# Antibody substitutions on a helical face of RaiA

The antibody Fv covered a largely helical surface of the ribosome-associated translation inhibitor RaiA from a Verrucomicrobiota bacterium. The site comprised a helix near the N terminus, the loop leading into it, and parts of a second helix and nearby strands. All structures and outcomes here were computed, so every statement about binding rests on prediction rather than measurement.

Target: MKIQFRIRGLNASASLRAWLEQQLERLQSLIPVTTAEVVLEQQRDNAPAFRAHVHLAVPGPDIHAAARDHTLEAAWLKVAKNLRQQIERRKTRQQLRHKGHRQHPLTTSRWSGTPVAARV

Starting design: VH: QVQLLESGGKLVKPGGSLRLSCAASGFTFKKYYMIWIRQAPGKGLEWISYIGRSGSTIIYADSLMGRFTISRDNAKNSLYLQMNSLRTEDTAVYYCAREGLIPLSRFKPVAPISHWGQGTLVTVSS VL: DIVMTQSPLSLPVTPGEPASISCRSSQSLFDVLLGNLLEWYLQKPGQSPQLLIYLASKRYSGVPDRFSGSGSGTDFTLKISRVEAEDAGVYYCMQGVGSTETFGGGTKVEIK

Structure prediction before any mutation:
Amino acid sequence: MKIQFRIRGLNASASLRAWLEQQLERLQSLIPVTTAEVVLEQQRDNAPAFRAHVHLAVPGPDIHAAARDHTLEAAWLKVAKNLRQQIERRKTRQQLRHKGHRQHPLTTSRWSGTPVAARV
Amino acid sequence: QVQLLESGGKLVKPGGSLRLSCAASGFTFKKYYMIWIRQAPGKGLEWISYIGRSGSTIIYADSLMGRFTISRDNAKNSLYLQMNSLRTEDTAVYYCAREGLIPLSRFKPVAPISHWGQGTLVTVSS
Amino acid sequence: DIVMTQSPLSLPVTPGEPASISCRSSQSLFDVLLGNLLEWYLQKPGQSPQLLIYLASKRYSGVPDRFSGSGSGTDFTLKISRVEAEDAGVYYCMQGVGSTETFGGGTKVEIK
């Protein structure tokens, strides 16, 4: 997994980067991730001041999530929850196809062309 | 138990190149940031660079000015430092080091430099 | 770059007596997520450095309780309540708040 960080208005310490990589590896345990782009900001003139935005390159359409909160951890937890929900929905569709369920024509566009490795 | 073993230090002429290696064992290498630190004879510690778990996050000390390249091979549990355009002021013991992931809370590790190798001596001299 | 300044440069100490080492940074080491990102390291003669203190005041695993760290922001102190012969060596502070990390110049503790 290739990781790109953009950190603005915050200290870009080794500890922060290690924390982010640990969080991203938890997501990668659920779905193969090729590239993760992470934007973290503290905008002191906004309320809530902390923003997180994540873009994951995964099999099929890429997934994005963004959130704000009064702490960076809370903003991150909102983003992570959103990303996990998108991953779980994609994996559930994949599992139904592998069990031999017939696909309804209206649902094939969400799941077509991208098998997901069950590494979780 | 964590073990870090540097190798490749030797005498090199100014302008030369040298690649240092660090063999890691006793921990899951790919889960940790790795670090190079050096110490000139009779001098203090100088942080050089760290590299993230995947090798995509790399930060260098400004003083190196692009002469050194940190890399890692997670399949071989190995950390590397490629040193080019060596100068006499690069003479030092070079330490391989690993971050400690000490949980401050469930979701916030702090990462001090908790484990150090024994070092390898690089001498740059005519 | 964040400049780390240690004092004194050399500290002769009689065994059993206390020692105190100062570290100042050119800017605050307080991080809104993690607290004061200041660490202390000891390098004993002929050995690799070892971690003593992280987050300004927390002892690393296996470090004796005679070692204590204190301070915040820009001013930090390492104290040894009763110096033992094995405590001889060079003590370094290091800041972990910047994207690049920097050590202080070192304080040599000598046992008299």
């Amino acid at each position: 997994m290739k990781i790109q960080f953009r950190i603005r208005g915050l200290n870009a310490s080794a500890s922060l980067r290690a924390w982010l990589e640990q969080q991203l590896e938890r997501l990668q345990s659920l779905i193969p991730v090729t590239t993760a782009e992470v934007v973290l900001e503290q905008q002191r003139d906004n309320a809530p001041a902390f923003r997180a935005h994540v873009h994951l390159a995964v099999p099929g359409p890429d997934i994005h999530a963004a959130a704000r909160d009064h702490t960076l951890e809370a903003a991150w937890l909102k983003v992570a929850k959103n990303l996990r929900q998108q991953i779980e929905r994609r994996k559930t569709r994949q599992q139904l196809r592998h069990k031999g369920h017939r696909q309804h024509p209206l649902t094939t566009s969400r799941w077509s062309g991208t098998p997901v490795a069950a590494r979780v | 138990q964590v073990q870090l073993l540097e190798s490749g230090g030797k005498l090199v002429k100014p302008g030369g190149s040298l690649r240092l290696s660090c063999a890691a064992s006793g921990f899951t290498f790919k889960k940790y940031y790795m670090i190079w630190i050096r110490q000139a004879p009779g001098k203090g510690l100088e942080w050089i660079s760290y590299i993230g778990r995947s090798g995509s996050t790399i930060i260098y000390a400004d003083s190196l000015m692009g002469r050194f390249t940190i890399s890692r091979d997670n399949a071989k549990n190995s950390l590397y430092l490629q040193m080019n355009s060596l100068r006499t002021e690069d003479t030092a013991v070079y330490y391989c080091a690993r971050e400690g992931l000490i949980p401050l809370s469930r979701f916030k590790p702090v990462a001090p430099i908790s484990h150090w190798g024994q070092g390898t001596l690089v001498t740059v001299s005519s | 770059d964040i400049v780390m300044t240690q004092s004194p440069l050399s500290l002769p100490v009689t065994p059993g007596e206390p020692a105190s080492i100062s570290c100042r940074s050119s800017q605050s080491l307080f991080d809104v997520l993690l607290g004061n990102l200041l660490e202390w390291y000891l390098q004993k003669p002929g050995q690799s450095p070892q971690l003593l203190i992280y987050l300004a005041s927390k002892r690393y695993s296996g470090v004796p309780d005679r070692f204590s760290g204190s301070g915040s922001g820009t001013d930090f102190t390492l104290k040894i309540s009763r110096v033992e012969a094995e405590d001889a060596g060079v003590y370094y502070c290091m800041q972990g708040v910047g994207s690049t990390e920097t050590f202080g110049g070192g304080t040599k503790v000598e046992i008299k």

Binder residues are marked HC for heavy chain or LC for light chain, and unmarked residues belong to RaiA. Numbering is sequential along each chain.

In the starting model, HC Arg53 formed a salt bridge with Glu25, and HC Tyr50 hydrogen-bonded to Arg17. CDR-H3 lay along Ser15, Trp19 and Glu73, while the light chain reached Asn11, Phe50 and Leu72.

## HC Thr57→Tyr

Predicted affinity rose with HC Thr57→Tyr, which was carried forward. This CDR-H2 position traded a hydrogen bond to Glu21 for packing against Phe5, suggesting that a larger side chain could reach useful nonpolar surface. Elsewhere, HC Arg53 exchanged its backbone hydrogen bond to Glu21 for a salt bridge and left Gln22. HC Phe107 gained Gln23 and Arg26, and HC Tyr33 lost Ala18.

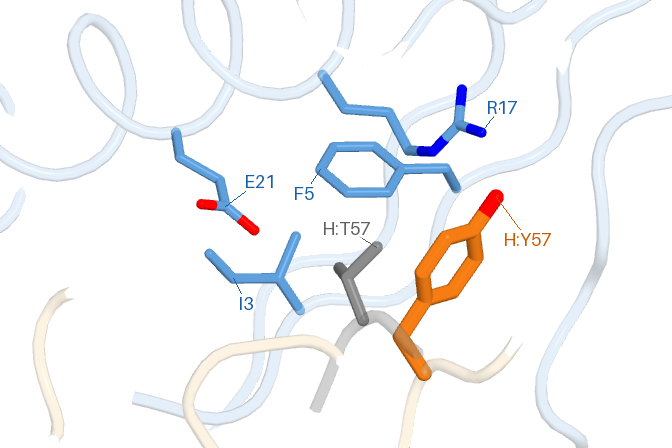
HC Thr57→Tyr is shown near Ile3, Phe5, Arg17 and Glu21, with the old side chain gray, the new one orange and target residues blue. Each close-up shows one of several predicted models, with close polar atoms joined by dashes; some don't hold up in repeat predictions, and the text doesn't count them.

## HC Lys108→Phe

HC Lys108→Phe ranked far worse than the best design so far. The CDR-H3 lysine had packed against Trp19 and formed a salt bridge with Glu73, whereas the variant could not be placed reliably. The charge pair may have mattered in this arrangement.

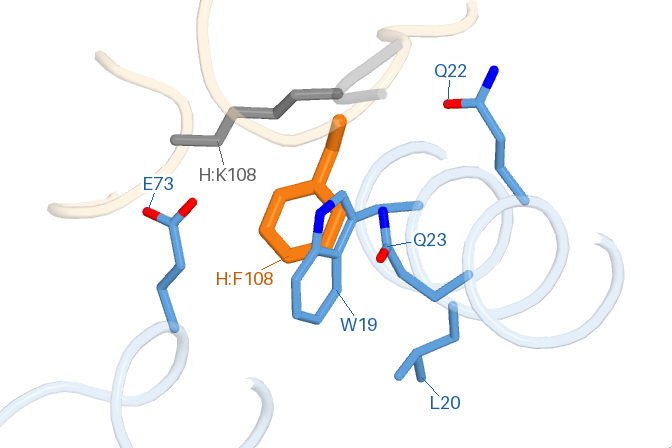
HC Lys108→Phe is overlaid on the earlier pose near Trp19, Gln23 and Glu73.

## HC Leu101→Phe

With HC Leu101→Phe, predicted affinity fell sharply. The CDR-H3 leucine had only grazed Ala18, which does not explain why the variant lacked a convincing binding mode.

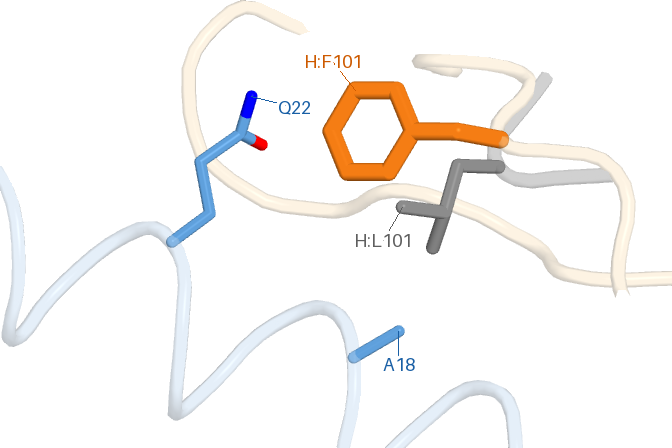
HC Leu101→Phe is superimposed on the earlier pose beside Ala18 and Gln22.

## HC Arg53→Asn + HC Tyr57→Glu + HC Phe107→Asn

These three substitutions together ranked far worse, and the modelled complex was uncertain. They removed the arginine that paired with Glu21 and Glu25, along with the rings that touched Phe5 and Arg26. A more negative CDR-H2 would plausibly suit that acidic stretch poorly, although no substitution was isolated.

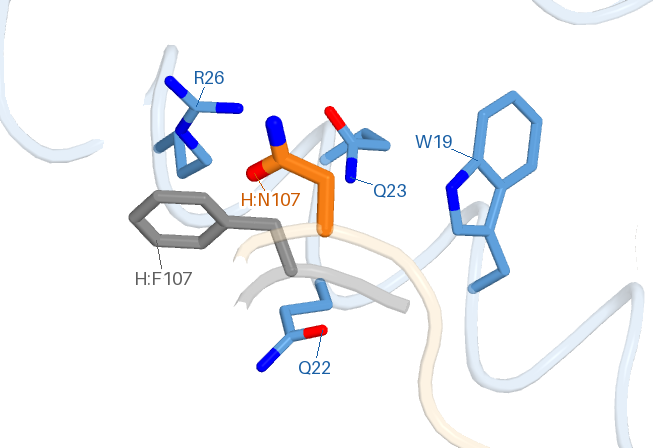
HC Phe107→Asn is laid onto the earlier pose near Trp19, Gln22, Gln23 and Arg26.

## LC Leu37→Lys

A large fall in predicted affinity followed LC Leu37→Lys. The CDR-L1 leucine had rested against Ser15, and the lysine design had no dependable placement. Burying a charge without an acidic partner may have been costly.

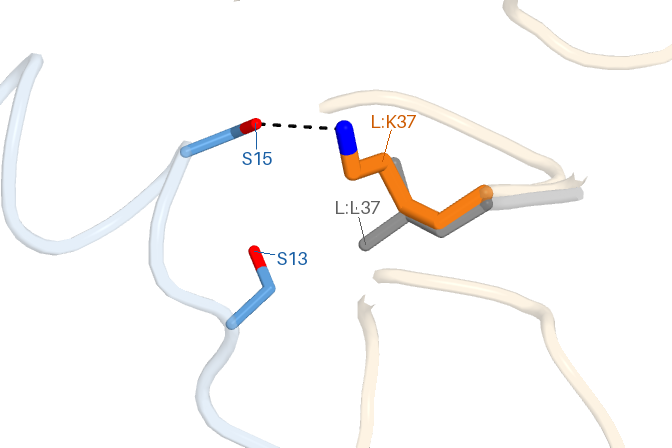
LC Leu37→Lys is shown beside Ser13 and Ser15.

## HC Tyr50→Ser + HC Arg53→Asp + LC Leu37→Gly

This combination ranked far worse, leaving its new contacts unresolved. In the best design so far, HC Tyr50 only brushed Ala14, LC Leu37 packed against Ser15, and HC Arg53 paired with Glu21 and Glu25. Aspartate might have repelled those glutamates, but shortening the other side chains could also have contributed.

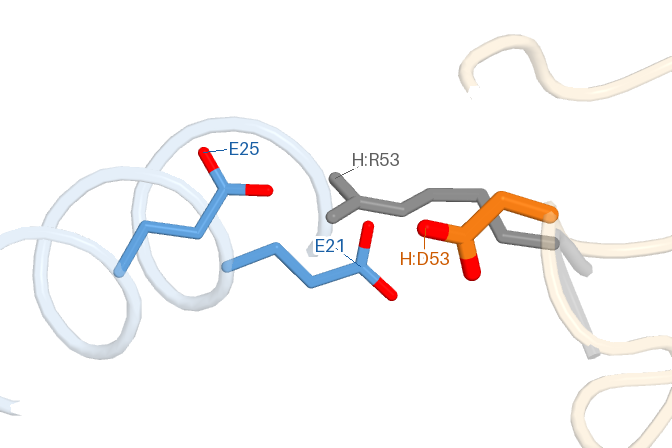
HC Arg53→Asp is overlaid on the earlier pose beside Glu21 and Glu25.

## HC Val110→Thr

Predicted affinity fell steeply with HC Val110→Thr. The CDR-H3 valine had contacted Ser15, and no reliable complex emerged for its replacement. Because threonine is similar in size, the result suggests that a hydroxyl was a poor substitute for a methyl group here.

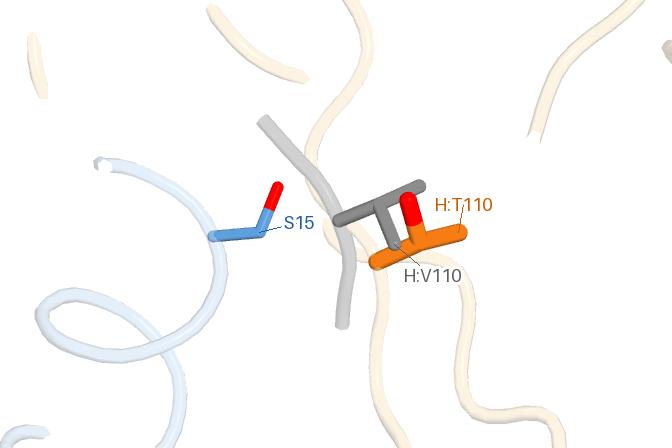
HC Val110→Thr is shown next to Ser15.

## HC Tyr57→Thr + HC Val110→Ala + LC Val32→Ile

The design carrying these substitutions ranked far worse and could not be positioned with confidence. The replaced residues had touched Phe5, Ser15 and Phe50, respectively. Smaller heavy-chain side chains probably gave up packing, but their effects could not be separated from that of the light-chain change.

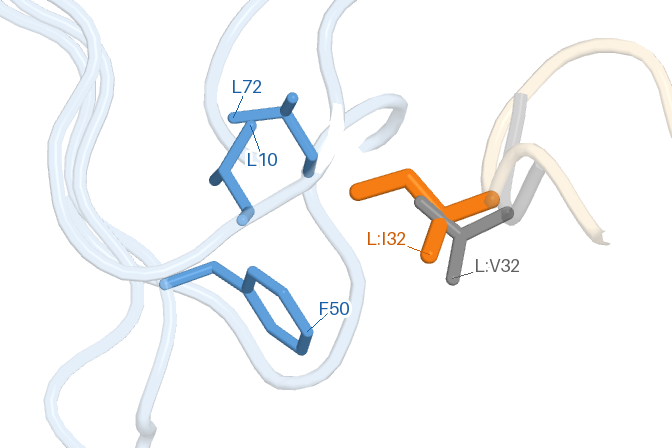
LC Val32→Ile is shown among Leu10, Phe50 and Leu72.

## HC Arg53→Gly + LC Leu33→Phe + LC Ser99→Glu

Together, these substitutions brought a steep fall in predicted affinity. Glycine removed the charge facing Glu21 and Glu25. The others added bulk where LC Leu33 had met Trp19 and Glu73, and an acid where LC Ser99 had met Ala12. Without a trustworthy model of the complex, each remained a possible cause.

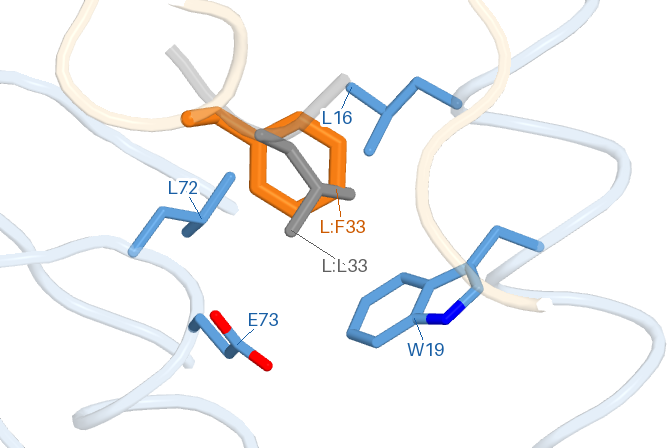
LC Leu33→Phe is shown with Leu16, Trp19, Leu72 and Glu73.

## HC Phe107→Gln + HC Pro109→Ser + LC Gly98→Leu

This set ranked far worse, with no clear binding arrangement. HC Phe107 had packed against Arg26, and HC Pro109 against Ala18, Trp19 and Gln22, so polar replacements may have loosened CDR-H3. Leucine might also have crowded the place where LC Gly98 skimmed Ala12, Ser13 and Ala14.

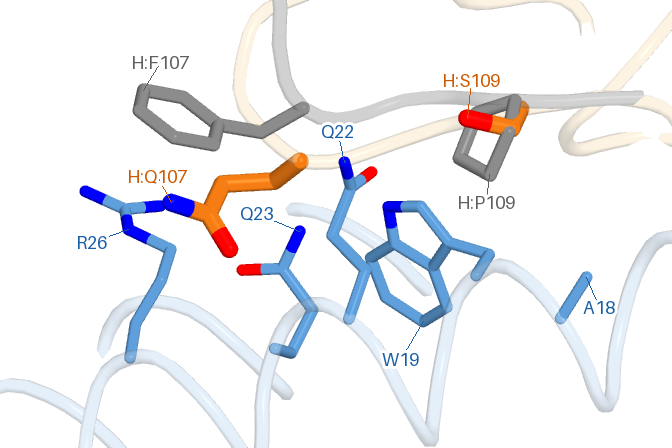
HC Phe107→Gln + HC Pro109→Ser are laid onto the earlier pose near Ala18, Trp19, Gln22 and Arg26.

## HC Tyr57→Met + HC Ile59→Gln + HC Pro109→Leu

This combination ranked better and became the best design so far. Where HC Tyr57 had packed against Phe5, methionine reached Ile3, Phe5, Arg17 and Leu20. Its flexible chain may have fitted better between strand and helix. HC Gln59 met Arg17, whereas isoleucine had made no steady contact. HC Leu109 kept the proline's contact with Trp19 but gave up Ala18 and Gln22.

The binder also shifted. HC Tyr33 gained Ala18 and a hydrogen bond to the Arg17 backbone, HC Arg53 swapped its Glu21 salt bridge for a backbone hydrogen bond, and HC Phe107 left Gln23 and Arg26. No single substitution could be credited with the gain.

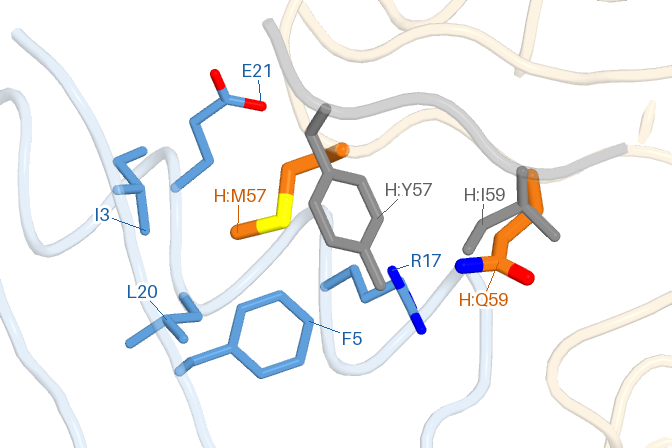
HC Tyr57→Met + HC Ile59→Gln are shown near Ile3, Phe5, Arg17 and Leu20, with the old binder laid onto the new pose.

## HC Arg53→Ser

On its own, HC Arg53→Ser made predicted affinity fall sharply. Arginine had packed against Glu21 and Glu25 and formed a salt bridge with the latter, while the serine design had no reliable placement. A need for reach and positive charge would explain this, and would fit the earlier combinations containing asparagine, aspartate or glycine here.

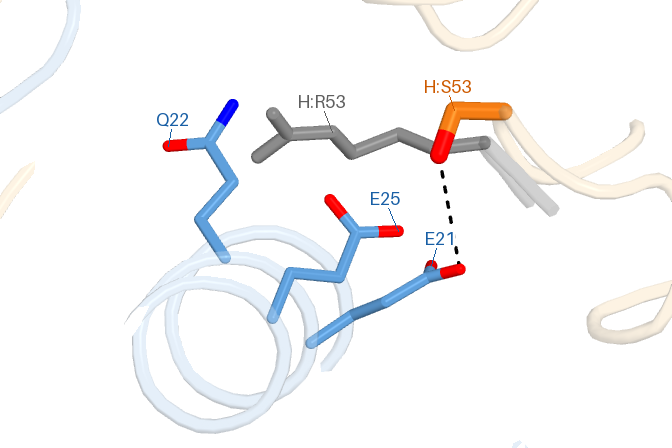
HC Arg53→Ser is shown beside Glu21, Gln22 and Glu25.

## HC Lys108→Phe

In the new background, HC Lys108→Phe ranked better and was kept. The lysine now only brushed Trp19 and Glu73, whereas phenylalanine packed against Trp19 and Leu72. The same substitution had ranked far worse when lysine held a salt bridge. With that bridge already gone, the ring probably added nonpolar contact at little cost.

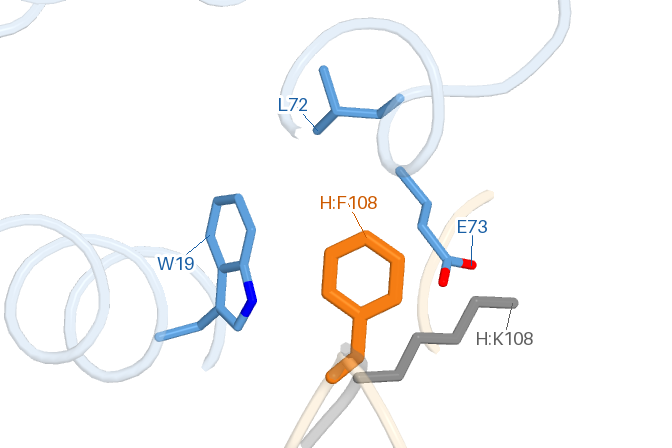
HC Lys108→Phe is shown with Trp19, Leu72 and Glu73.

## HC Arg53→Ser + HC Leu109→Pro + LC Val32→Ile

Predicted affinity fell a long way with this trio, and the binder's position became uncertain. Losing the HC Arg53 salt bridge to Glu25 was a likely contributor, given the earlier result with serine alone. The effects of replacing HC Leu109, which touched Trp19, and LC Val32, which grazed Leu10 and Gln42, remained unknown.

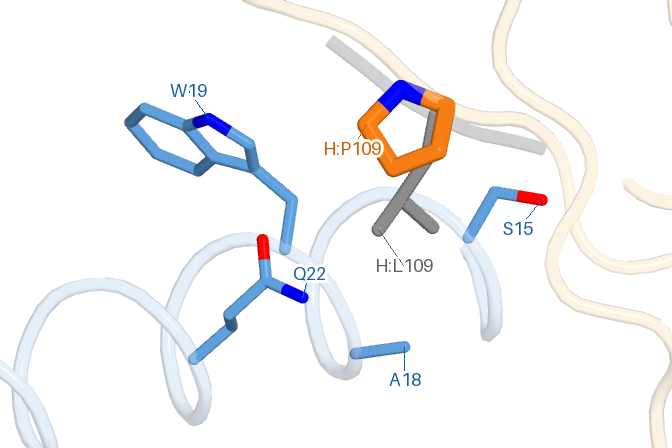
HC Leu109→Pro is overlaid on the earlier pose near Ser15, Ala18, Trp19 and Gln22.

## HC Met57→Tyr

HC Met57→Tyr ranked far worse than the best design so far. Methionine had nestled among Ile3, Phe5, Arg17 and Leu20, and tyrosine yielded no convincing complex. Although tyrosine had earlier improved on threonine, its rigid ring may not have suited the shifted interface.

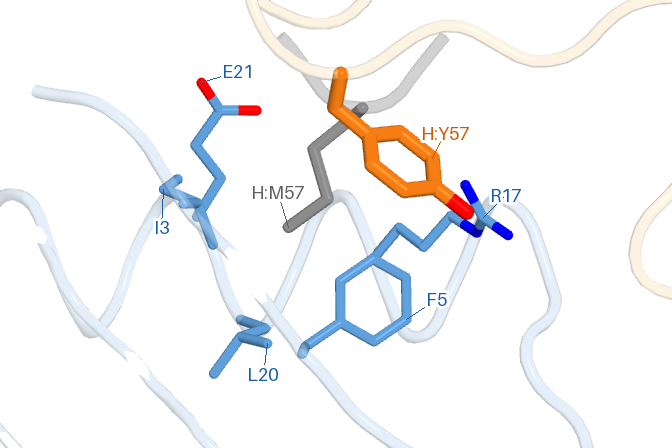
HC Met57→Tyr is superimposed on the earlier pose among Ile3, Phe5, Arg17 and Leu20.

## HC Thr57→Met + HC Ile59→Gln + HC Lys108→Phe + HC Pro109→Leu

The best design overall carried these four substitutions and an unchanged light chain. It ranked far better than the start, and its interface was predicted with confidence.

Final design: VH: QVQLLESGGKLVKPGGSLRLSCAASGFTFKKYYMIWIRQAPGKGLEWISYIGRSGSMIQYADSLMGRFTISRDNAKNSLYLQMNSLRTEDTAVYYCAREGLIPLSRFFLVAPISHWGQGTLVTVSS VL: DIVMTQSPLSLPVTPGEPASISCRSSQSLFDVLLGNLLEWYLQKPGQSPQLLIYLASKRYSGVPDRFSGSGSGTDFTLKISRVEAEDAGVYYCMQGVGSTETFGGGTKVEIK

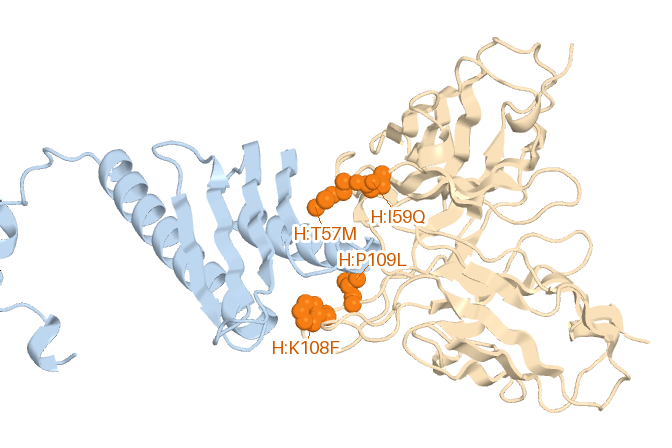
The whole final complex is shown with RaiA pale blue, the binder pale orange and side chains that differ from the start as orange spheres.

## What the predictions favored on RaiA

In CDR-H2, the predictions favored a long, positive side chain facing Glu25, supplied by HC Arg53, and a flexible, nonpolar one against Ile3, Phe5 and Leu20, supplied by HC Met57. HC Tyr33, HC Tyr50 and HC Gln59 surrounded Arg17, though none was tested alone.

In CDR-H3, they favored aromatic and aliphatic side chains around Trp19, namely HC Phe107, HC Phe108 and HC Leu109. HC Phe107 also reached Glu73, Trp76 and Leu77. On the light chain, LC Leu33 covered Leu10, Leu16 and Leu72, while LC Asp31 hydrogen-bonded to Asn11.

The predictions argued against shortening and neutralizing HC Arg53, making HC Val110 polar, putting lysine in place of LC Leu37, or enlarging HC Leu101 to phenylalanine. HC Tyr57 and HC Phe108 each helped in one background and hurt in another, so their ranking needed rechecking once the binder had shifted.